The target is 2-amino-4-hydroxy-6-hydroxymethyldihydropteridine pyrophosphokinase from a Flavobacteriales bacterium.

Target sequence: MHDVFLQLGSNIGDRKKYLDEAVSLITFELGLINNISKVYESTPWGVEGQQKYLNQILQINYKFEPLDLLKSILDIESRMGRKRIEKWGERVIDIDIIFFSNYIIENVDLCIPHRHMHQRNFVLVPLNDIASDYIHPKYKITVKELLYNCKDIESVYEYEL

Starting minibinder sequence: METLREEFDRLFERAKEFAKEYEGEFSPEVRKDKEAAIAALKELRDGPDAKKIRAEIKKAERIAKNAKNLPAQNLFLMFVYLFRLLLEEAEQ

Folding the sequences together gives this model.
């Protein structure tokens, strides 16, 4: 069993509903969610006027390999988009792999840990919620230390239901 | 391509398997709510009623929000999803 952290993001339509649907599909298809962060809202980086993202981190145990997980994630994203095909040509949900155990994978198809996670408050803030002591396998410091060192100017606030 | 009814039937079986696997984690209140939700899913699958389905969604969402442990929260979010599939089909 692998310890996996996923980041969920939605910036279109009923964002909270889409996060909840993604959580449900992840439970159905990938297994029990062992930990779930609070939901946080952020402004898209560098562009005023864009719809704000809701972001959330999930921790799961996963028994297969990173490419199997990527395929499952893409299928979930596709199924969520397919349900809204007539109203949506756009992605209603983004699901990204943040950590996959202590693996380091850096190729064209897959980057684990996520390439830019250490530079993004919208990842680090919710991740710190549930994984503050988790050690980044490349940088060899904790999530808490990554957040402290992060120079991202994007504001990230806890989303009230 | 899987139809909404086929997706419902497949995922409903998975939700019931999940509920059996984590039965020991549930409080008596959660077990009662789980039995009620499963019964409602069966009833509304065979006789869809959009008003009743919407009421079931709100109830399941409240239970998930107030859940004291993650297996209970996960289960009731699975039920919300299943009720939403029934609603989507009923409103096609």
């Amino acid at each position: 069993m692998h310890d996996v952290f996923l980041q969920l993001g939605s910036n279109i339509g009923d964002r909270k509903k889409y996060l909840d649907e993604a959580v449900s599909l992840i439970t159905f298809e990938l297994g029990l969610i062992n930990n779930i962060s609070k939901v946080y809202e952020s402004t898209p980086w560098g562009v005023e006027g864009q719809q704000k993202y809701l972001n959330q981190i999930l921790q799961i145990n996963y028994k297969f390999e990173p490419l199997d997980l990527l395929k499952s994630i893409l299928d979930i994203e596709s199924r969520m988009g397919r349900k809204r095909i007539e109203k949506w040509g756009e992605r209603v949900i983004d699901i990204d792999i943040i950590f996959f155990s202590n693996y380091i994978i850096e190729n064209v198809d897959l980057c684990i840990p996520h390439r830019h996670m250490h530079q993004r408050n919208f990842v680090l803030v919710p991740l710190n919620d549930i994984a503050s002591d988790y050690i980044h396998p490349k940088y060899k410091i904790t999530v808490k230390e990554l957040l402290y060192n992060c120079k991202d100017i994007e504001s990230v606030y806890e989303y009230e239901l | 391509m899987e139809t909404l009814r086929e997706e419902f039937d497949r995922l409903f079986e998975r939700a019931k398997e999940f509920a059996k696997e984590y039965e020991g984690e549930f409080s008596p209140e959660v077990r009662k709510d789980k039995e009620a939700a499963i019964a409602a899913l069966k009833e509304l699958r065979d006789g869809p009623d959009a008003k009743k389905i919407r009421a079931e969604i709100k109830k399941a969402e409240r239970i998930a929000k107030n859940a004291k442990n993650l297996p209970a929260q996960n289960l009731f979010l699975m039920f919300v999803y299943l009720f939403r599939l029934l609603l989507e089909e009923a409103e096609q």

All structures and binding effects described here are computed predictions, not measurements.

## Round 1: R14F

R14, on the binder's first helix, forms a salt bridge with target E29 and a hydrogen bond to the backbone of target F28. What does R14F do?

The modelled interaction gets weaker, so the starting design remains the parent sequence. The new ring rests against target F28 but can make neither polar bond, and that trade probably explains the loss.

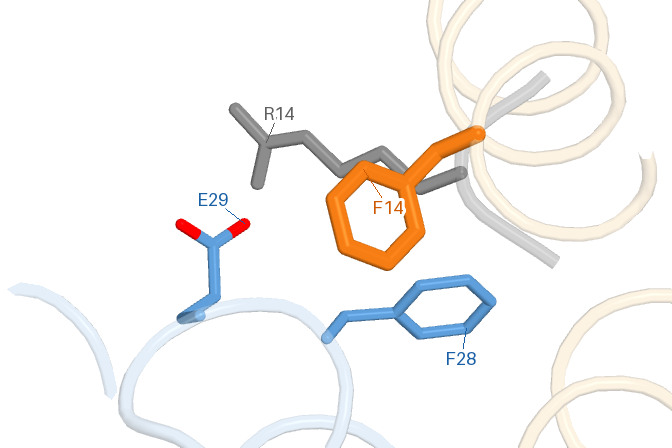
R14F beside target F28 and E29, with the old side chain gray, the new one orange and the target's residues blue. Each close-up shows one of several predicted models, with close polar atoms joined by dashes; the discussion ignores those that don't recur across predictions.

## Round 2: Q73M

Q73, on the binder's fourth helix, only grazes target I36. How does Q73M fare?

Predicted binding is stronger, and the variant becomes the parent sequence. M73 lies against target I33 and I36, which plausibly suit a flexible, nonpolar side chain better than an amide. Contacts also shift elsewhere, with binder R84 gaining a salt bridge to target D20.

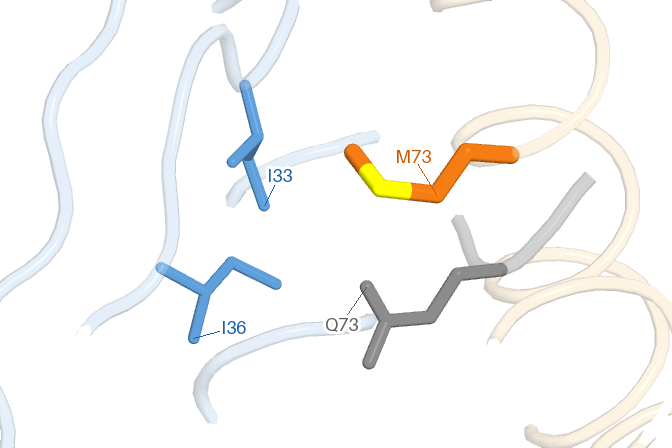
Q73M with target I33 and I36.

## Round 3: L82V

Binder L82, on the fourth helix, leans on target F28. What follows from shortening it with L82V?

The swap is predicted to be neutral and is not kept. Valine still reaches target F28, suggesting that a smaller hydrophobic side chain suffices here.

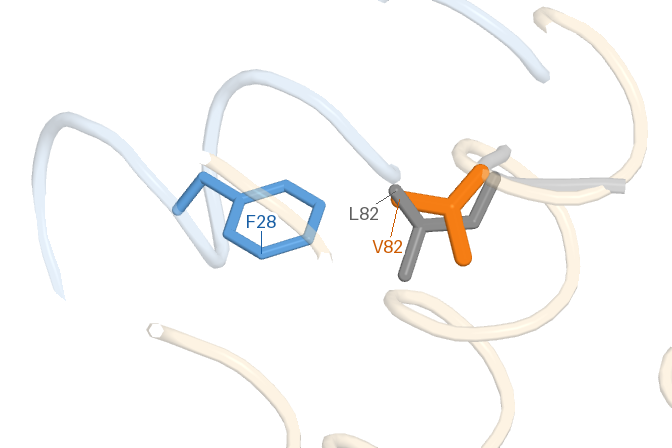
L82V next to target F28.

## Round 4: R10F, L82P, R84K

On the binder's first helix, R10 pairs with target E29 while sitting near the like charge of target R79. On the fourth, L82 touches target F28 and R84 pairs with target D20. What happens with R10F, L82P and R84K together?

The modelled interaction gets much weaker, and the parent sequence stays. The binder can no longer be placed reliably, so its contacts are unknown. Proline may disrupt the fourth helix, and phenylalanine cannot form a salt bridge, but no single swap can be blamed.

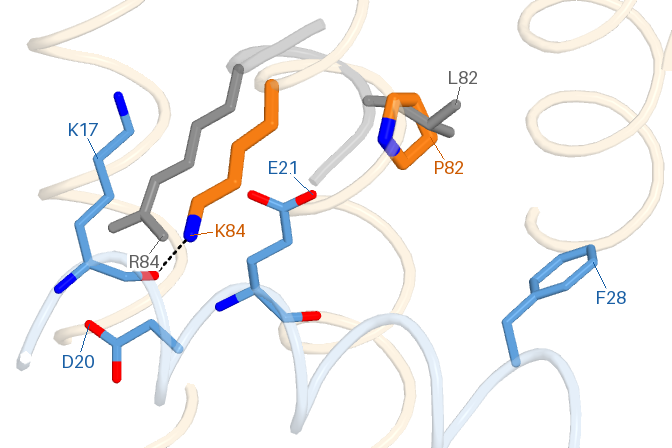
R84K and L82P with target K17, D20, E21 and F28.

## Round 5: E56Q

Binder E56, on the third helix, has no consistent contact with the target. Does removing its charge with E56Q matter?

Predicted binding is essentially unchanged, and the swap is dropped. Q56 also stays clear of the target, so the charge probably has little bearing on the interface.

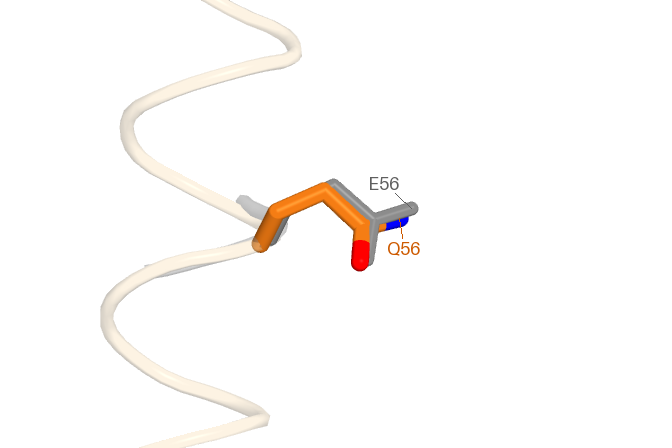
E56Q, with no target residue near enough to draw.

## Round 6: D49S

D49 sits in a binder loop and makes no lasting target contact. What is the effect of D49S?

It is predicted to be neutral, leaving the parent sequence in place. Serine gains no partner. The salt bridge between binder R84 and target D20 disappears, hinting that this pair is dispensable.

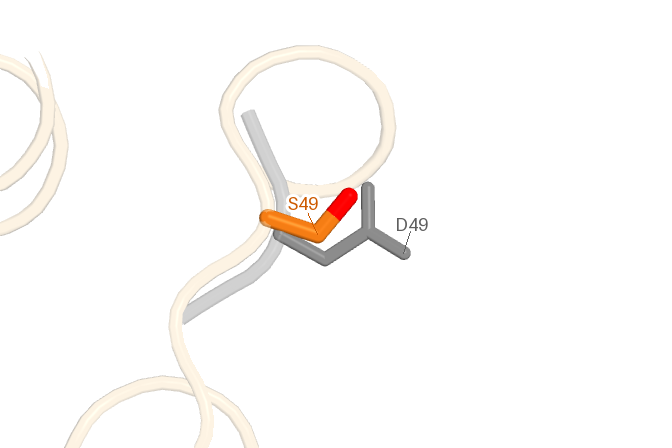
D49S, with no target residue within drawing range.

## Round 7: K34R

Binder K34, on the second helix, does not engage the target. What comes of K34R?

The modelled interaction holds steady, and the swap is not retained. Arginine preserves the charge and likewise finds no target partner, which probably explains the indifference.

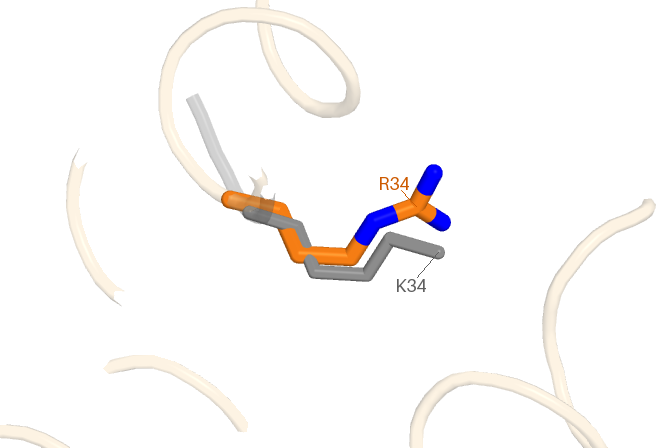
K34R, with no target residue close enough to show.

## Round 8: L70S, N74I, L77V

Along the binder's fourth helix, L70 touches target N34, while N74 touches target L32 and I33 and hydrogen-bonds to the I33 backbone. The backbone of binder L77 bonds to target S24. How do L70S, N74I and L77V fare together?

Predicted binding is much weaker, and the set is discarded. The binder shifts position: S70 loses hold of the target, I74 meets target V23 and I33, and V77 meets target D20. Isoleucine's side chain cannot hydrogen-bond, a plausible cost, though the other swaps may contribute.

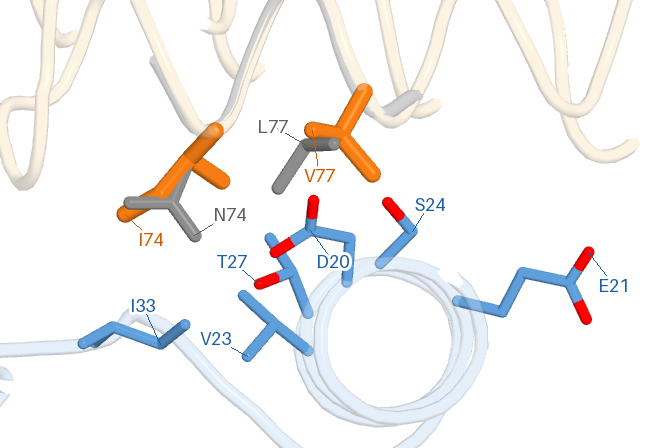
N74I and L77V with target D20, E21, V23, S24, T27 and I33, the old binder overlaid on the new pose.

## Round 9: Y81D

Binder Y81, on the fourth helix, lies against target E21, S24, L25 and F28 and hydrogen-bonds to target K83. What does Y81D do?

This swap is predicted to be strongly deleterious and is rejected. No dependable binding arrangement emerges. Aspartate probably fails to cover the surface that the ring did, and it would bring a negative charge near target E21.

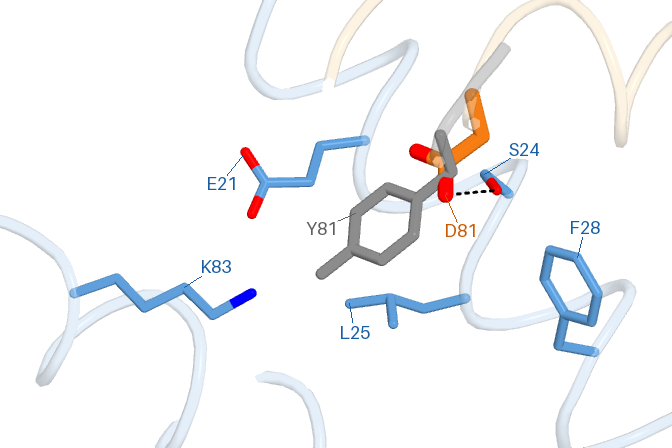
Y81D with target E21, S24, L25, F28 and K83.

## Round 10: E23D, E35D, N74Q

Binder E23 and E35, on the first and second helices, have no regular target partners. Binder N74 touches target L32 and I33 and bonds to the I33 backbone. What results from E23D, E35D and N74Q?

The modelled interaction gets much stronger, making this the new parent sequence. Neither aspartate engages the target. Q74 keeps the old contacts and adds hydrogen bonds to target T27 and the backbone of target G31, while binder F18 and Y22 regain contact with target T27 and L32, respectively. Glutamine's longer reach is the likely explanation, although this round alone cannot separate the swaps.

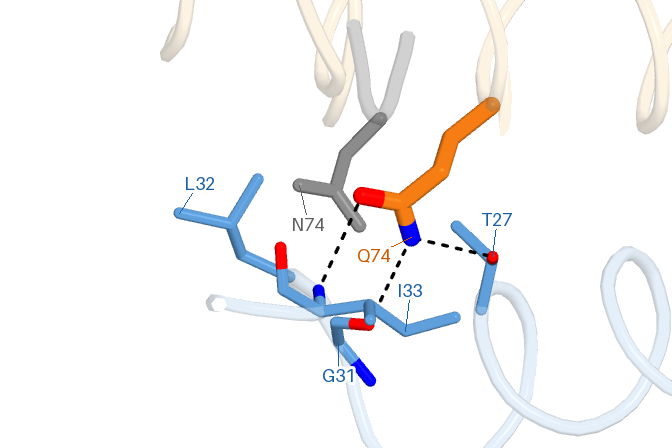
N74Q with target T27, G31, L32 and I33.

## Round 11: R14K

Binder R14 touches target F28, bonds to its backbone and pairs with target E29. How does R14K compare?

Predicted binding stays about the same, so arginine remains. Lysine loses the backbone bond but keeps the F28 contact and the salt bridge. Taken with R14F, this suggests that the positive charge matters more than that hydrogen bond.

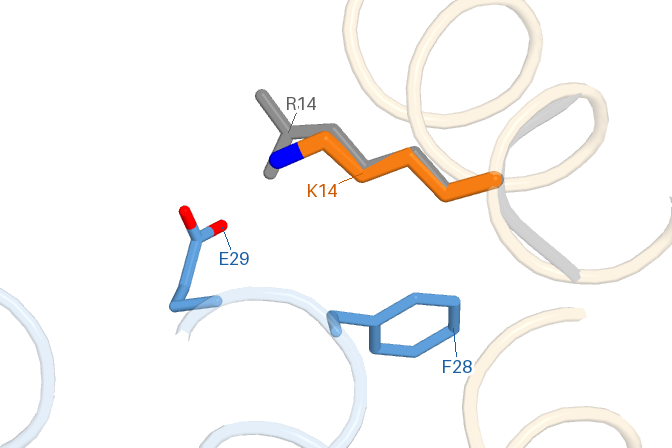
R14K beside target F28 and E29.

## Round 12: F18L, Y22Q, L77I

On the binder's first helix, F18 covers target T27 and L32, and Y22 also touches L32. Binder L77 rests on target D20 and V23. What do F18L, Y22Q and L77I do?

Together they are predicted to be strongly deleterious, and none is kept. L18 reaches only target L32, which Q22 merely brushes. I77 touches target V23, and its backbone bonds to target S24. Binder Q74 loses its hydrogen bond to target T27, so the aromatic rings may help seat it, though L77I could also be responsible.

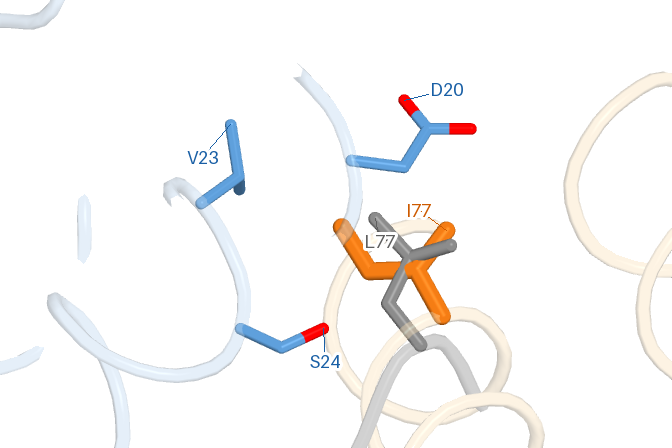
L77I with target D20, V23 and S24.

## Round 13: Q74N

Binder Q74 lies against target T27, L32 and I33, hydrogen-bonding to T27 and to the backbone at target G31 and I33. What happens with Q74N while binder D23 and D35 stay?

Predicted binding is much weaker, and glutamine is retained. Asparagine keeps its contacts with target L32 and I33 but loses the bonds to T27 and G31. This isolates position 74 as the main source of the gain in round 10, probably because the extra methylene carries the amide to more partners.

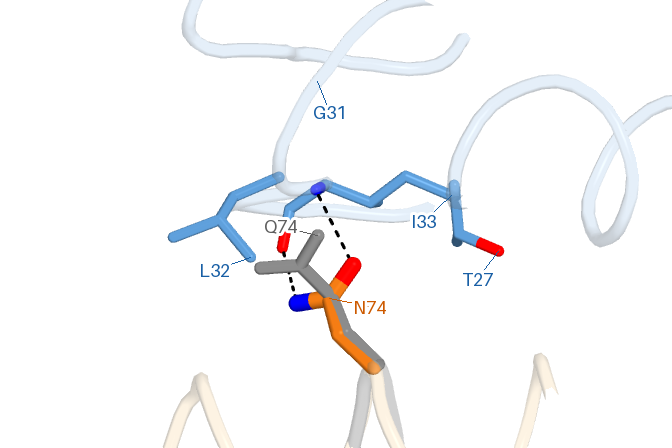
Q74N with target T27, G31, L32 and I33, the old binder overlaid on the new pose.

## Round 14: L11F

Binder L11, on the first helix, sits against target F28. What does the bulkier L11F do?

The swap is predicted to be neutral, and the parent sequence stands. F11 touches target L25 and R79 as well as F28. There seems to be room for a ring, but the added contacts bring no clear predicted benefit.

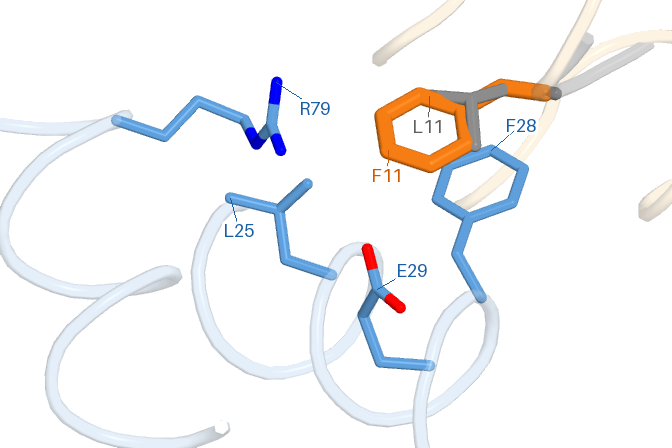
L11F with target L25, F28, E29 and R79.

## Round 15: E7S, R10K, F18E

On the binder's first helix, E7 pairs with target R79, R10 pairs with target E29, and F18 covers target T27 and L32. How do E7S, R10K and F18E fare?

The modelled interaction gets much weaker, so the variant is set aside. S7 and K10 make no lasting target contact, E18 touches only target L32, and binder Q74 loses its bond to target G31. The lost salt bridges and a charge beside a nonpolar leucine could each contribute.

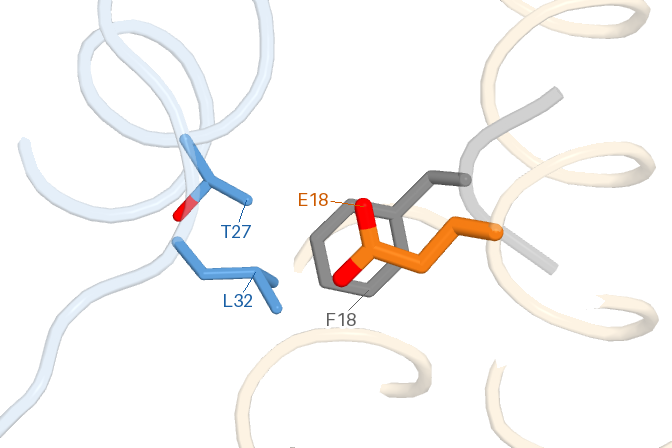
F18E with target T27 and L32.

## Round 16: R14K, R62K, M73R

Binder R14 engages target F28 and E29, and binder R62, on the third helix, has no target partner. Binder M73 now only skims target V23 and I36. What is the effect of R14K, R62K and M73R?

Predicted binding hardly moves, and the swaps are not carried forward. K14 keeps the salt bridge, K62 stays off the target, and R73 sits near the like charge of target K16. Methionine's already marginal contact may explain why replacing it is tolerated.

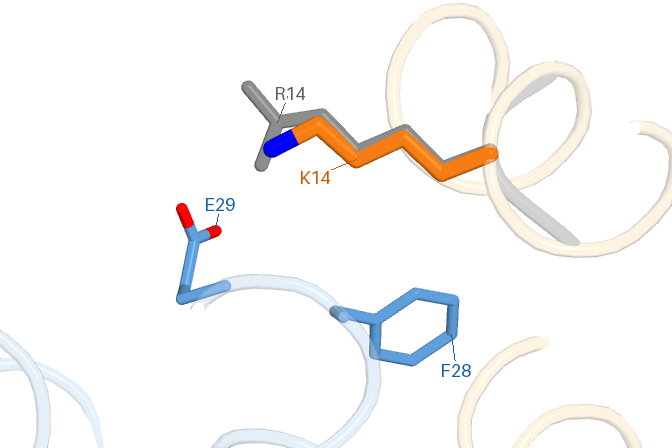
R14K with target F28 and E29.

## Round 17: E7Y, A15R, R84F

Binder E7 pairs with target R79, and binder A15, also on the first helix, grazes target F28. Binder R84 lies against target K17 despite their like charges. What follows from E7Y, A15R and R84F?

The combination is predicted to be strongly deleterious and is dropped. The binder's placement becomes too uncertain to read contacts. Arginine might crowd target F28, and tyrosine gives up a salt bridge, but the cause remains unresolved.

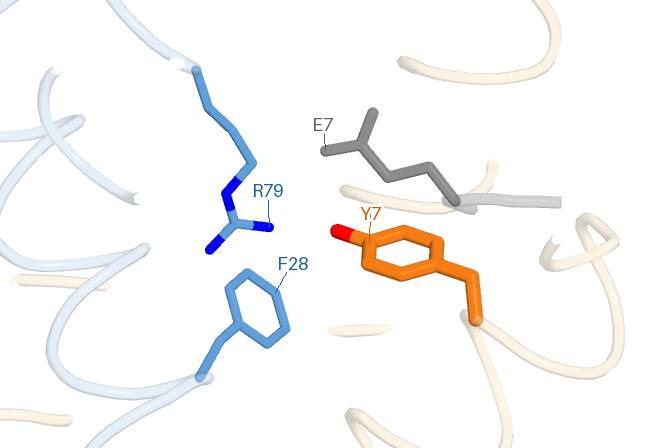
E7Y with target F28 and R79, the variant overlaid on the earlier design's pose.

## Round 18: F18L, Y22K, K65V

Binder F18 touches target T27 and L32, Y22 touches the same leucine, and K65, on the third helix, just brushes target L161. What do F18L, Y22K and K65V do?

Predicted binding is weaker, and the parent sequence is kept. L18 and K22 both reach target L32, but L18 misses T27, and V65 is out of contact. Binder P71 and Q74 lose touch with target L32, and Q74 loses its bond to target G31. As in round 12, removing the rings may unsettle this patch, although no swap is isolated.

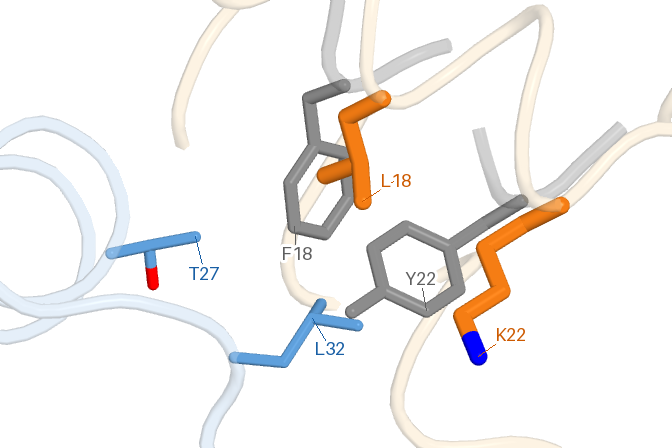
F18L and Y22K with target T27 and L32.

## The resulting design

The best design comes from round 10 and carries E23D, E35D, Q73M and N74Q. Its predicted binding is much stronger than that of the start, and its interface is modelled with confidence.

Final sequence: METLREEFDRLFERAKEFAKEYDGEFSPEVRKDKDAAIAALKELRDGPDAKKIRAEIKKAERIAKNAKNLPAMQLFLMFVYLFRLLLEEAEQ

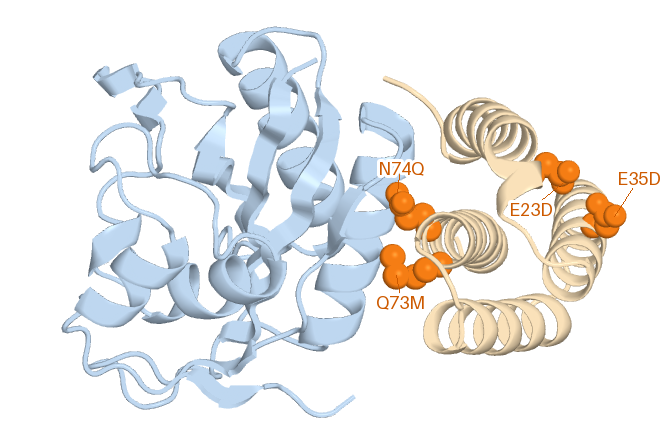
The whole final complex, with the target pale blue, the binder pale orange and the side chains that differ from the start as orange spheres.

## What the target wants

The predictions favor a binder that engages the target's stretch from T27 to I33 with its first and fourth helices. Binder position 74 needs glutamine, long and polar enough to bond to target T27 and the backbone at G31 and I33. Position 81 favors tyrosine over aspartate, probably for its broad cover of target L25 and F28. Position 14 favors a positive side chain, arginine or lysine, facing target E29.

Hydrophobic binder residues 11, 78 and 82 surround target F28, with phenylalanine tolerated at 11 and valine at 82. Methionine at 73 helps the early design but appears replaceable later. Binder F18 and Y22 near target L32, L70 and L77 on the fourth helix, and the salt bridges of E7 and R10 look worth keeping, though they change only in combinations.

The models argue against shortening binder Q74, putting aspartate at 81 or replacing the charge at 14 with phenylalanine, and less directly against proline within the fourth helix. Mild swaps away from the interface, as at binder positions 34, 49 and 56, offer no predicted gain.